The target is a bacterial protein annotated as a putative pterin-4-alpha-carbinolamine dehydratase, possibly one domain of a longer chain. Its site is a mostly helical surface that mixes hydrophobic side chains with charged and polar ones.

Target sequence: MPALDPAEAGELALQVPLWTLAEGGKRIRREFTFRNFADALSFVNRVGELAEAEDHHPEIRFGWGHAEIELWTHKIGGLHENDFILAAKIDQL

The binder is a 114-residue nanobody, starting from this sequence: QVQLVESGGGLVQVGGSLRLSCVVSGSISRLGLMGWYRQAPGKRREMVADILSFGYARYAGSVKGRFTISRDNAKKTSYLQMNNVKPEDTGVYYCRLFSRGDYWGQGTQVTVSS

Predicted structure:
Amino acid sequence: MPALDPAEAGELALQVPLWTLAEGGKRIRREFTFRNFADALSFVNRVGELAEAEDHHPEIRFGWGHAEIELWTHKIGGLHENDFILAAKIDQL
Amino acid sequence: QVQLVESGGGLVQVGGSLRLSCVVSGSISRLGLMGWYRQAPGKRREMVADILSFGYARYAGSVKGRFTISRDNAKKTSYLQMNNVKPEDTGVYYCRLFSRGDYWGQGTQVTVSS
């Protein structure tokens, strides 16, 4: 199962426009802003619950008023359609 | 030029069903995000549903469980199946294609009568 090529990844990224291609097109990333740490932590926990339900896990970095979610598929070293599906689901939280 | 043509609008009784279709014509290399929006008189245009190119659908809370969006990429067509319609579903329904450009249809009227 090969990673999406740049043209394919670019087309899917247009459909989740709040997410940015990163790491040379091998990842997608979105930053979220909150009023405080508690709201960021609450959001991160919701993302975690979704990731567990989908058996597909993002890299998460967060702190006071901020969370950064990064998606990619480890076993192929790049992007797969499931990364964009999870991104779309995260946008609906 | 890319054109979007809606069809299937009209009068429907409360609790009834209606199916809207949107055909994309013209030169476009790839279909992207397809969607349906609606506008009631005196209100802002609001998203009803959209569907990603690989088939993942999203819905406004007010229509979830009653409406279903689908697409047929070979026919360059999206569909909105409206079930159990309510008076608040009355409005002009617009199809949308978001690809390398943002394209809209002319709209089709849906009127829910009690």

Residues are numbered sequentially along each chain, not by an antibody scheme. Every structure and outcome here is a model's prediction, and none comes from an experiment.

Each variant is compared with the parent, the best design so far. The first parent is the starting nanobody, which the model cannot place on the target with confidence.

## Serine 53 to glycine

Does changing the binder's serine 53 to glycine, in CDR2, make it a weaker or stronger partner for the target?

Result: Weaker, the model predicts. Glycine removes a hydroxyl and loosens the backbone, either of which might matter. Neither design has a reliable pose, so contacts cannot tell us.

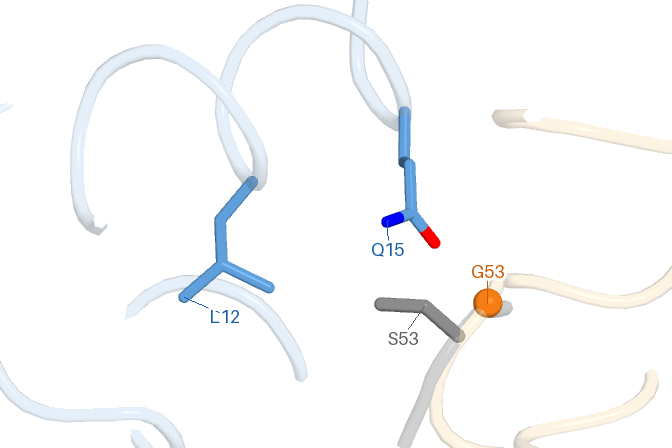
Serine 53 to glycine near target Leu12 and Gln15, with the old side chain in gray, the new one in orange and target residues in blue. In every panel, a dashed line is a polar contact in that particular model; the discussion ignores those that don't recur across predictions.

## Leucine 31 to isoleucine

Is leucine 31 to isoleucine, in CDR1, a gain, a loss or neutral for binding?

Result: Neutral, as computed. The side chain keeps its size and hydrophobic character, and only its branch point moves. The binder's placement stays uncertain.

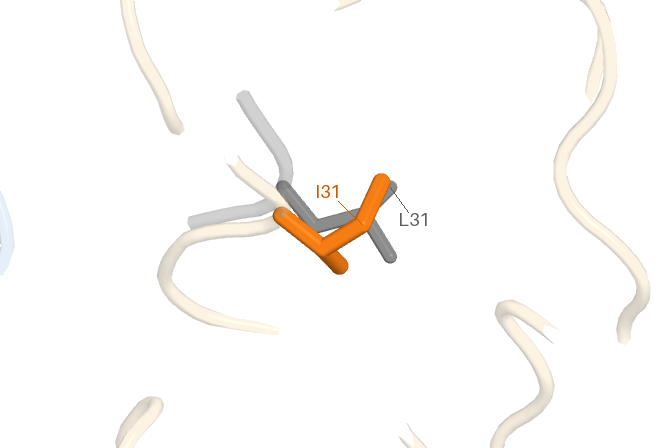
Leucine 31 to isoleucine, with no target residue near enough to draw.

## Glycine 32 to valine

Does glycine 32 to valine, in CDR1, disrupt association with the target?

Result: Yes, association is predicted to suffer. Valine adds bulk and restricts the backbone where glycine leaves it free. That may strain the loop, though there is no trustworthy pose to check.

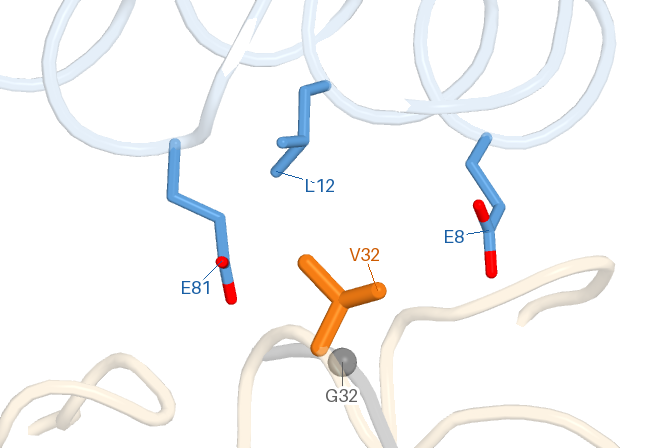
Glycine 32 to valine near target Glu8, Leu12 and Glu81, with the old binder laid onto the new pose.

## Glycine 32 to aspartate

Does glycine 32 to aspartate give a weaker or stronger partner?

Result: Weaker, by prediction, and the pose is still unresolved. Both a hydrophobic and an acidic replacement lose ground, which suggests that this position needs glycine's small size or flexibility.

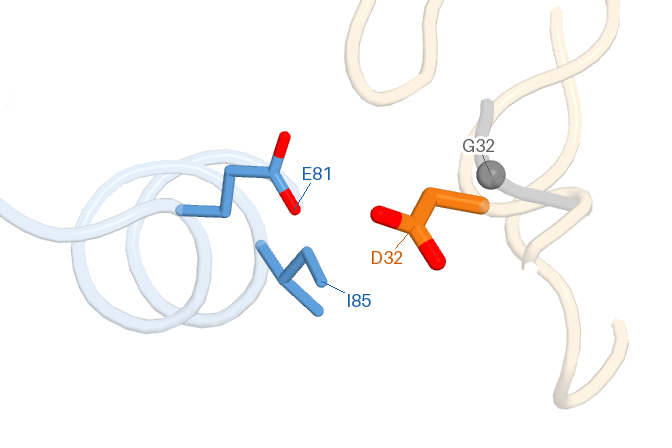
Glycine 32 to aspartate near target Glu81 and Ile85, with the old binder laid onto the new pose.

## Serine 53 to threonine

Does serine 53 to threonine count as a gain, a loss or neutral?

Result: A predicted loss. Threonine keeps the hydroxyl and adds a methyl group, so a hydroxyl alone seems insufficient. With neither design reliably docked, crowding is only a guess.

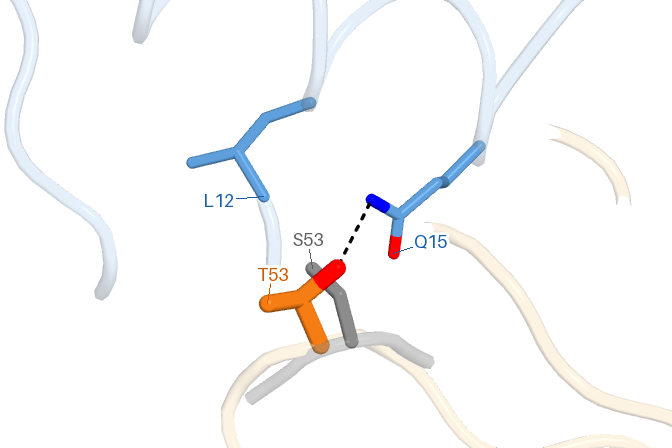
Serine 53 to threonine near target Leu12 and Gln15.

## Phenylalanine 54 to tyrosine

Does phenylalanine 54 to tyrosine, in CDR2, disrupt association?

Result: No, computed association is about the same. The aromatic ring remains and gains a hydroxyl. Both poses are uncertain, so this says little about what a well-seated interface would tolerate.

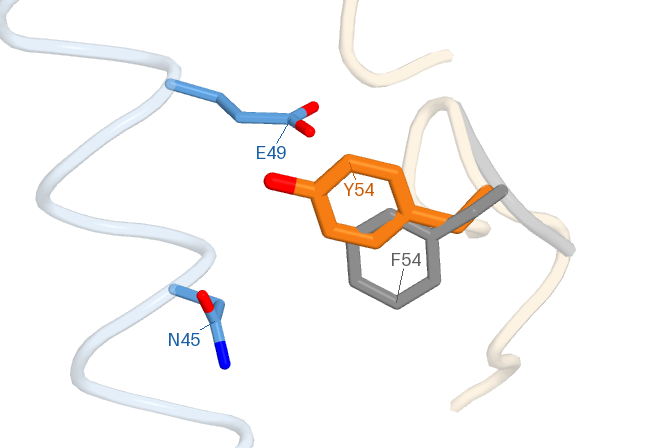
Phenylalanine 54 to tyrosine near target Asn45 and Glu49, with the old binder laid onto the new pose.

## Arginine 30 to asparagine

With arginine 30 to asparagine, in CDR1, is the binder a weaker or stronger partner?

Result: Stronger, the model predicts, and this variant becomes the parent. A long, positive side chain gives way to a short, neutral one, and the binder now has a credible pose. Asn30 only grazes the target's Glu11, too little contact to explain the improvement.

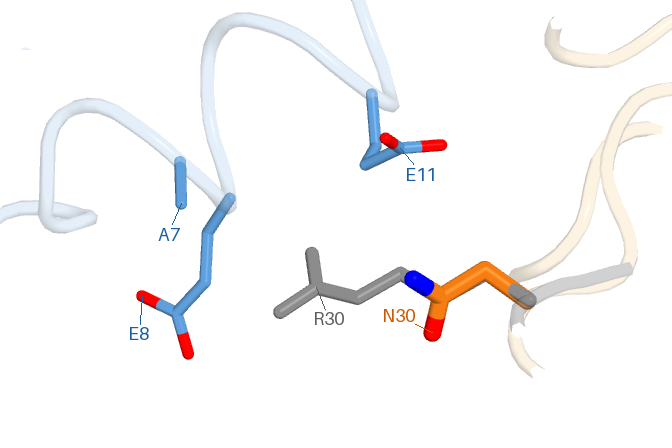
Arginine 30 to asparagine near target Ala7, Glu8 and Glu11.

## Leucine 33 to isoleucine

Is leucine 33 to isoleucine, in CDR1, a gain, a loss or neutral?

Result: A predicted gain, and the edit is carried forward. Both side chains rest against the target's Gln15, but the binder's Asn30 now also settles against target Glu11. Isoleucine branches closer to the backbone, which may hold CDR1 in a better-fitting shape.

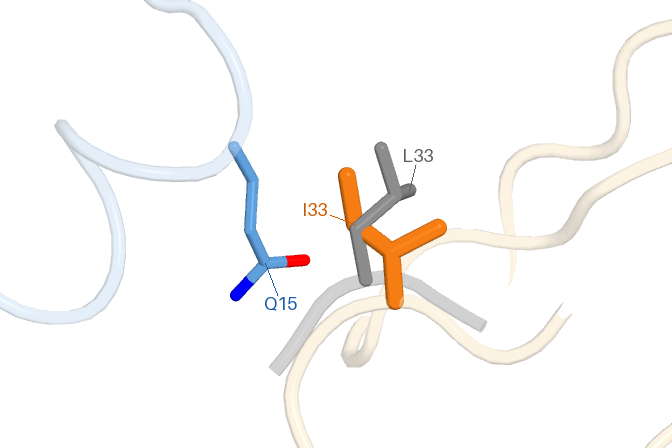
Leucine 33 to isoleucine beside target Gln15.

## Arginine 100 to asparagine

Does arginine 100 to asparagine, in CDR3, disrupt association?

Result: Yes, modelled association weakens. Arg100 lies against the target's Glu11 and forms a salt bridge with it, while the shorter, uncharged asparagine keeps no lasting contact with the target. The binder's Asn30 picks up a hydrogen bond to Glu11, but that apparently does not replace the charge pair.

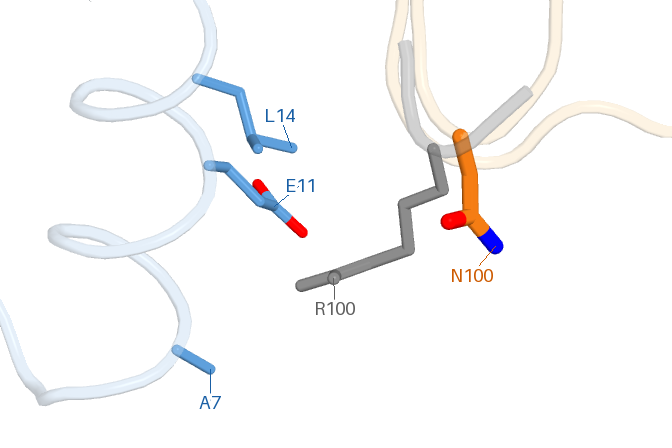
Arginine 100 to asparagine near target Ala7, Glu11 and Leu14.

## Leucine 52 to serine

Does leucine 52 to serine, in CDR2, make a weaker or stronger partner?

Result: Weaker, as modelled. The parent's Leu52 presses against target Gln15, and with serine the pose becomes uncertain. Glutamine has a polar tip, but its methylene groups offer a surface for hydrophobic packing, which serine is probably too small and polar to cover.

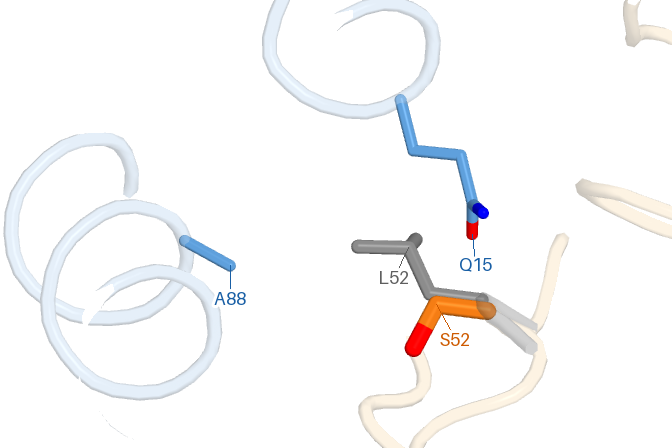
Leucine 52 to serine near target Gln15 and Ala88, with the variant laid onto the earlier design's pose.

## Isoleucine 33 to asparagine

For binding, is isoleucine 33 to asparagine a gain, a loss or neutral?

Result: A large predicted loss. Ile33 sits against target Gln15, whereas the asparagine variant cannot be placed reliably. An amide could in principle hydrogen bond to glutamine, but hydrophobic packing seems to be what counts here.

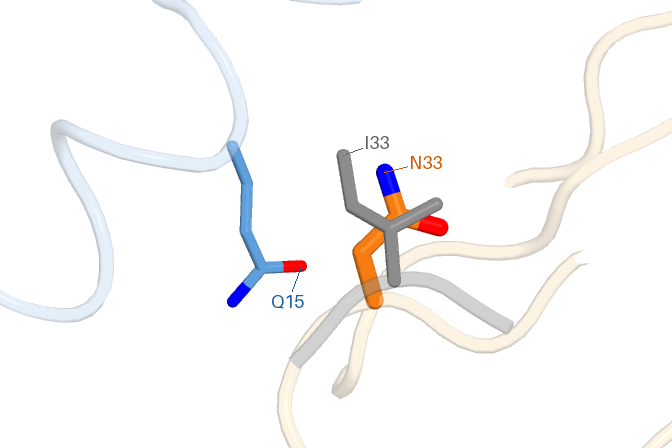
Isoleucine 33 to asparagine beside target Gln15.

## Isoleucine 33 to histidine

Does isoleucine 33 to histidine disrupt association?

Result: Yes, severely, according to the model. A flat, polar ring replaces the side chain that meets target Gln15, and confidence in the pose is lost again. Taken with leucine and asparagine, this suggests that position 33 prefers an aliphatic residue and is sensitive to its shape.

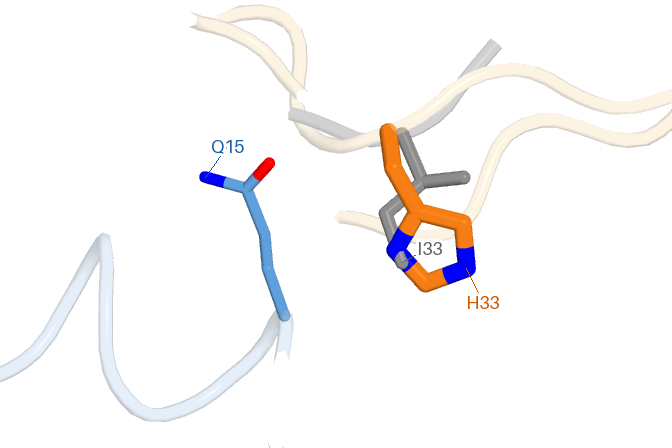
Isoleucine 33 to histidine beside target Gln15.

## Tyrosine 56 to valine

Is the binder a weaker or stronger partner with tyrosine 56 to valine, in CDR2?

Result: Much stronger, by prediction, and this variant is the new parent. Tyr56 lies across the target's Ala88, Lys89 and Gln92. Valine keeps the first two, gives up Gln92 and adds the hydrophobic Ile85.

Nearby, the binder's Phe54 gains contact with target Gln15, and the backbone of binder Ala57 forms a hydrogen bond to Gln92. The smaller side chain plausibly lets CDR2 sit more snugly against the helix, leaving Gln92 free to meet the backbone.

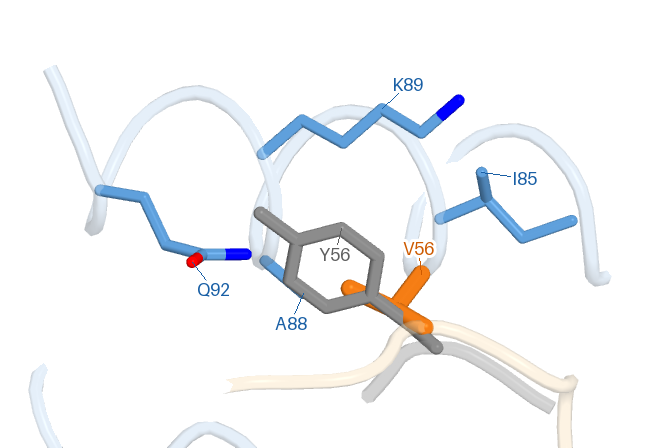
Tyrosine 56 to valine near target Ile85, Ala88, Lys89 and Gln92.

## Serine 53 to leucine

Does serine 53 to leucine amount to a gain, a loss or neither?

Result: A large computed loss. In this parent, Ser53 hydrogen bonds to target Gln15 through both its backbone and its side chain. Leucine has no hydroxyl and needs more room, which likely upsets that close pairing, and the variant has no dependable pose.

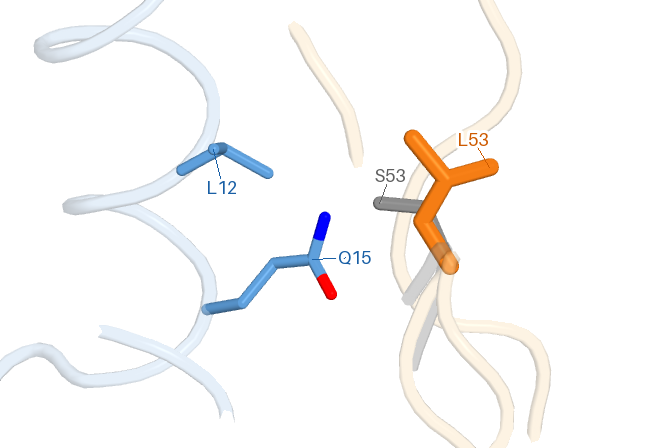
Serine 53 to leucine near target Leu12 and Gln15.

## Arginine 58 to tyrosine

Does arginine 58 to tyrosine, in CDR2, disrupt association?

Result: Yes, the predicted disruption is large. Arg58 rests against target Gln92. The variant adopts a different pose, in which Tyr58 meets the target's His80, Asn82 and Ile85. A rigid ring may be a poor substitute for arginine's flexible chain beside Gln92, and the new contacts do not appear to compensate.

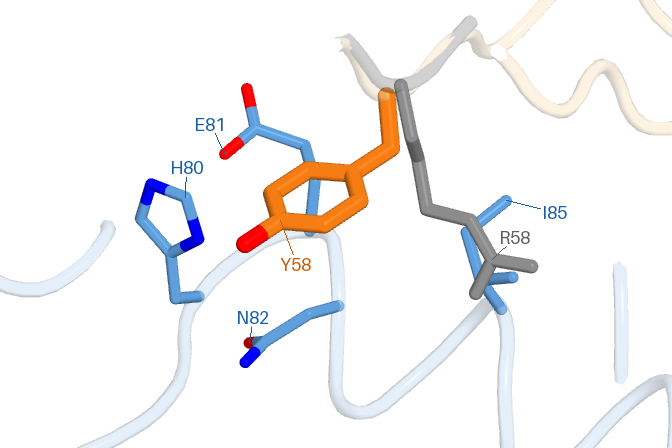
Arginine 58 to tyrosine near target His80, Glu81, Asn82 and Ile85, with the old binder laid onto the new pose.

## Asparagine 30 to arginine

Does asparagine 30 to arginine, restoring the starting residue, give a weaker or stronger partner?

Result: Apparently neither, in the prediction, so the parent keeps Asn30. Both residues lie against target Glu11, and arginine forms no salt bridge despite its charge. Asparagine's earlier advantage seems to depend on context, and it may matter less now that positions 33 and 56 have changed.

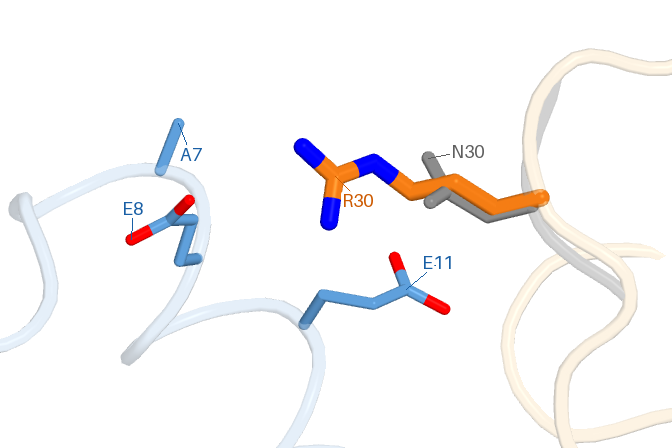
Asparagine 30 to arginine near target Ala7, Glu8 and Glu11.

## Phenylalanine 54 to tryptophan

Is phenylalanine 54 to tryptophan a gain, a loss or neutral?

Result: A large loss, the model predicts. Phe54 nestles among the target's Leu12, Gln15, Glu81, Phe84, Ile85 and Ala88, a largely hydrophobic pocket. With tryptophan the pose shifts, and the ring meets target Glu49 instead.

The binder's Ile33 and Leu52 also lose Gln15, and its Val56 loses Ile85. The double ring is probably too large for the pocket. Tyrosine is neutral earlier on, but in a design without a settled pose.

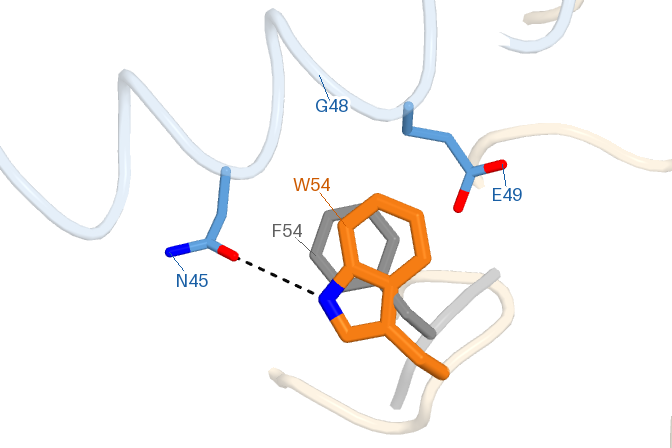
Phenylalanine 54 to tryptophan near target Asn45, Gly48 and Glu49, with the old binder laid onto the new pose.

## Serine 53 to lysine

Does serine 53 to lysine disrupt association?

Result: Yes, computed association falls sharply. Ser53's hydrogen bonds to target Gln15 give way to an uncertain pose. Lysine can donate hydrogen bonds too, but is probably too long to do so here. Since glycine, threonine and leucine also fare worse, the position seems to need both serine's hydroxyl and its compact shape.

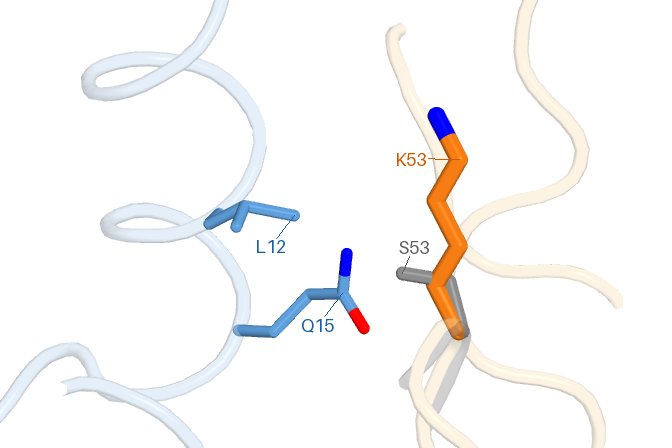
Serine 53 to lysine near target Leu12 and Gln15, with the variant laid onto the earlier design's pose.

## Arginine 100 to phenylalanine

Does arginine 100 to phenylalanine make a weaker or stronger partner?

Result: Much weaker, as modelled. In this parent, Arg100 forms a salt bridge with target Glu11 and leans on Leu14. Phenylalanine touches Glu11 but cannot pair with its charge, and the binder's Leu52 loses contact with Gln15. Together with the asparagine variant, this suggests that the position needs positive charge as well as reach.

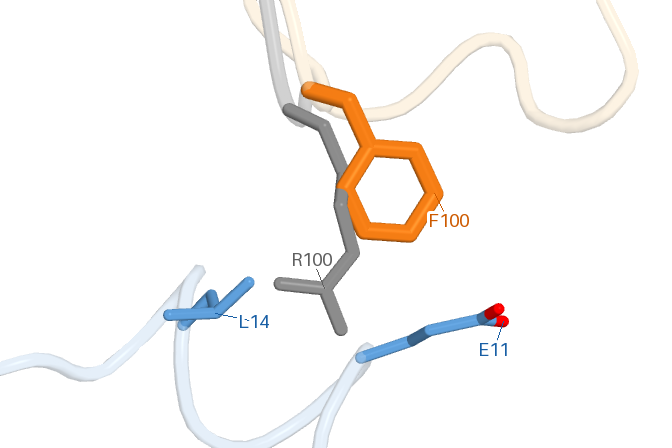
Arginine 100 to phenylalanine near target Glu11 and Leu14.

## The best design and what the target wants

The best design carries arginine 30 to asparagine, leucine 33 to isoleucine and tyrosine 56 to valine. It is predicted to bind far better than the start, and the model is confident in its interface.

Final sequence: QVQLVESGGGLVQVGGSLRLSCVVSGSISNLGIMGWYRQAPGKRREMVADILSFGVARYAGSVKGRFTISRDNAKKTSYLQMNNVKPEDTGVYYCRLFSRGDYWGQGTQVTVSS

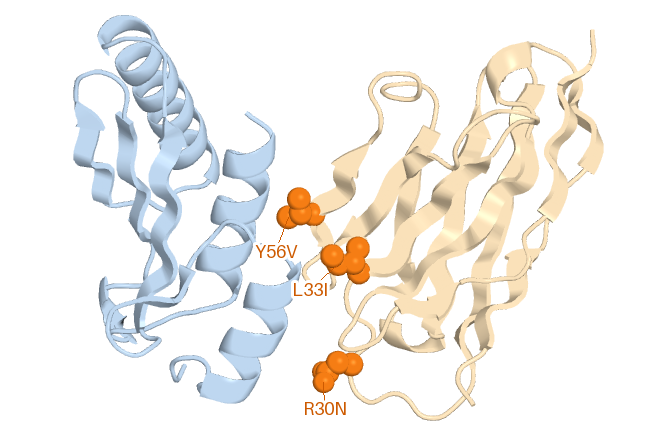
The whole final complex, with the target in pale blue, the binder in pale orange and the side chains that differ from the start as orange spheres.

The predictions favor an interface carried mainly by the binder's CDR2. Phe54 fills the pocket lined by target Leu12, Phe84, Ile85 and Ala88, while a compact, hydrophobic Val56 covers Ile85, Ala88 and Lys89. Target Gln92 takes a backbone hydrogen bond from binder Ala57 and packing from Arg58.

Around target Gln15, they favor aliphatic packing from the binder's Ile33 and Leu52, with hydrogen bonds from the small Ser53. Target Glu11 is best served by the long, positive Arg100, while binder position 30 accepts asparagine or arginine in the final setting.

On the binder, the predictions argue against polar residues at 33 or 52, tryptophan at 54, tyrosine at 56 or 58, an uncharged residue at 100, and replacing Ser53. They also favor keeping Gly32, though that evidence comes only from designs with uncertain poses.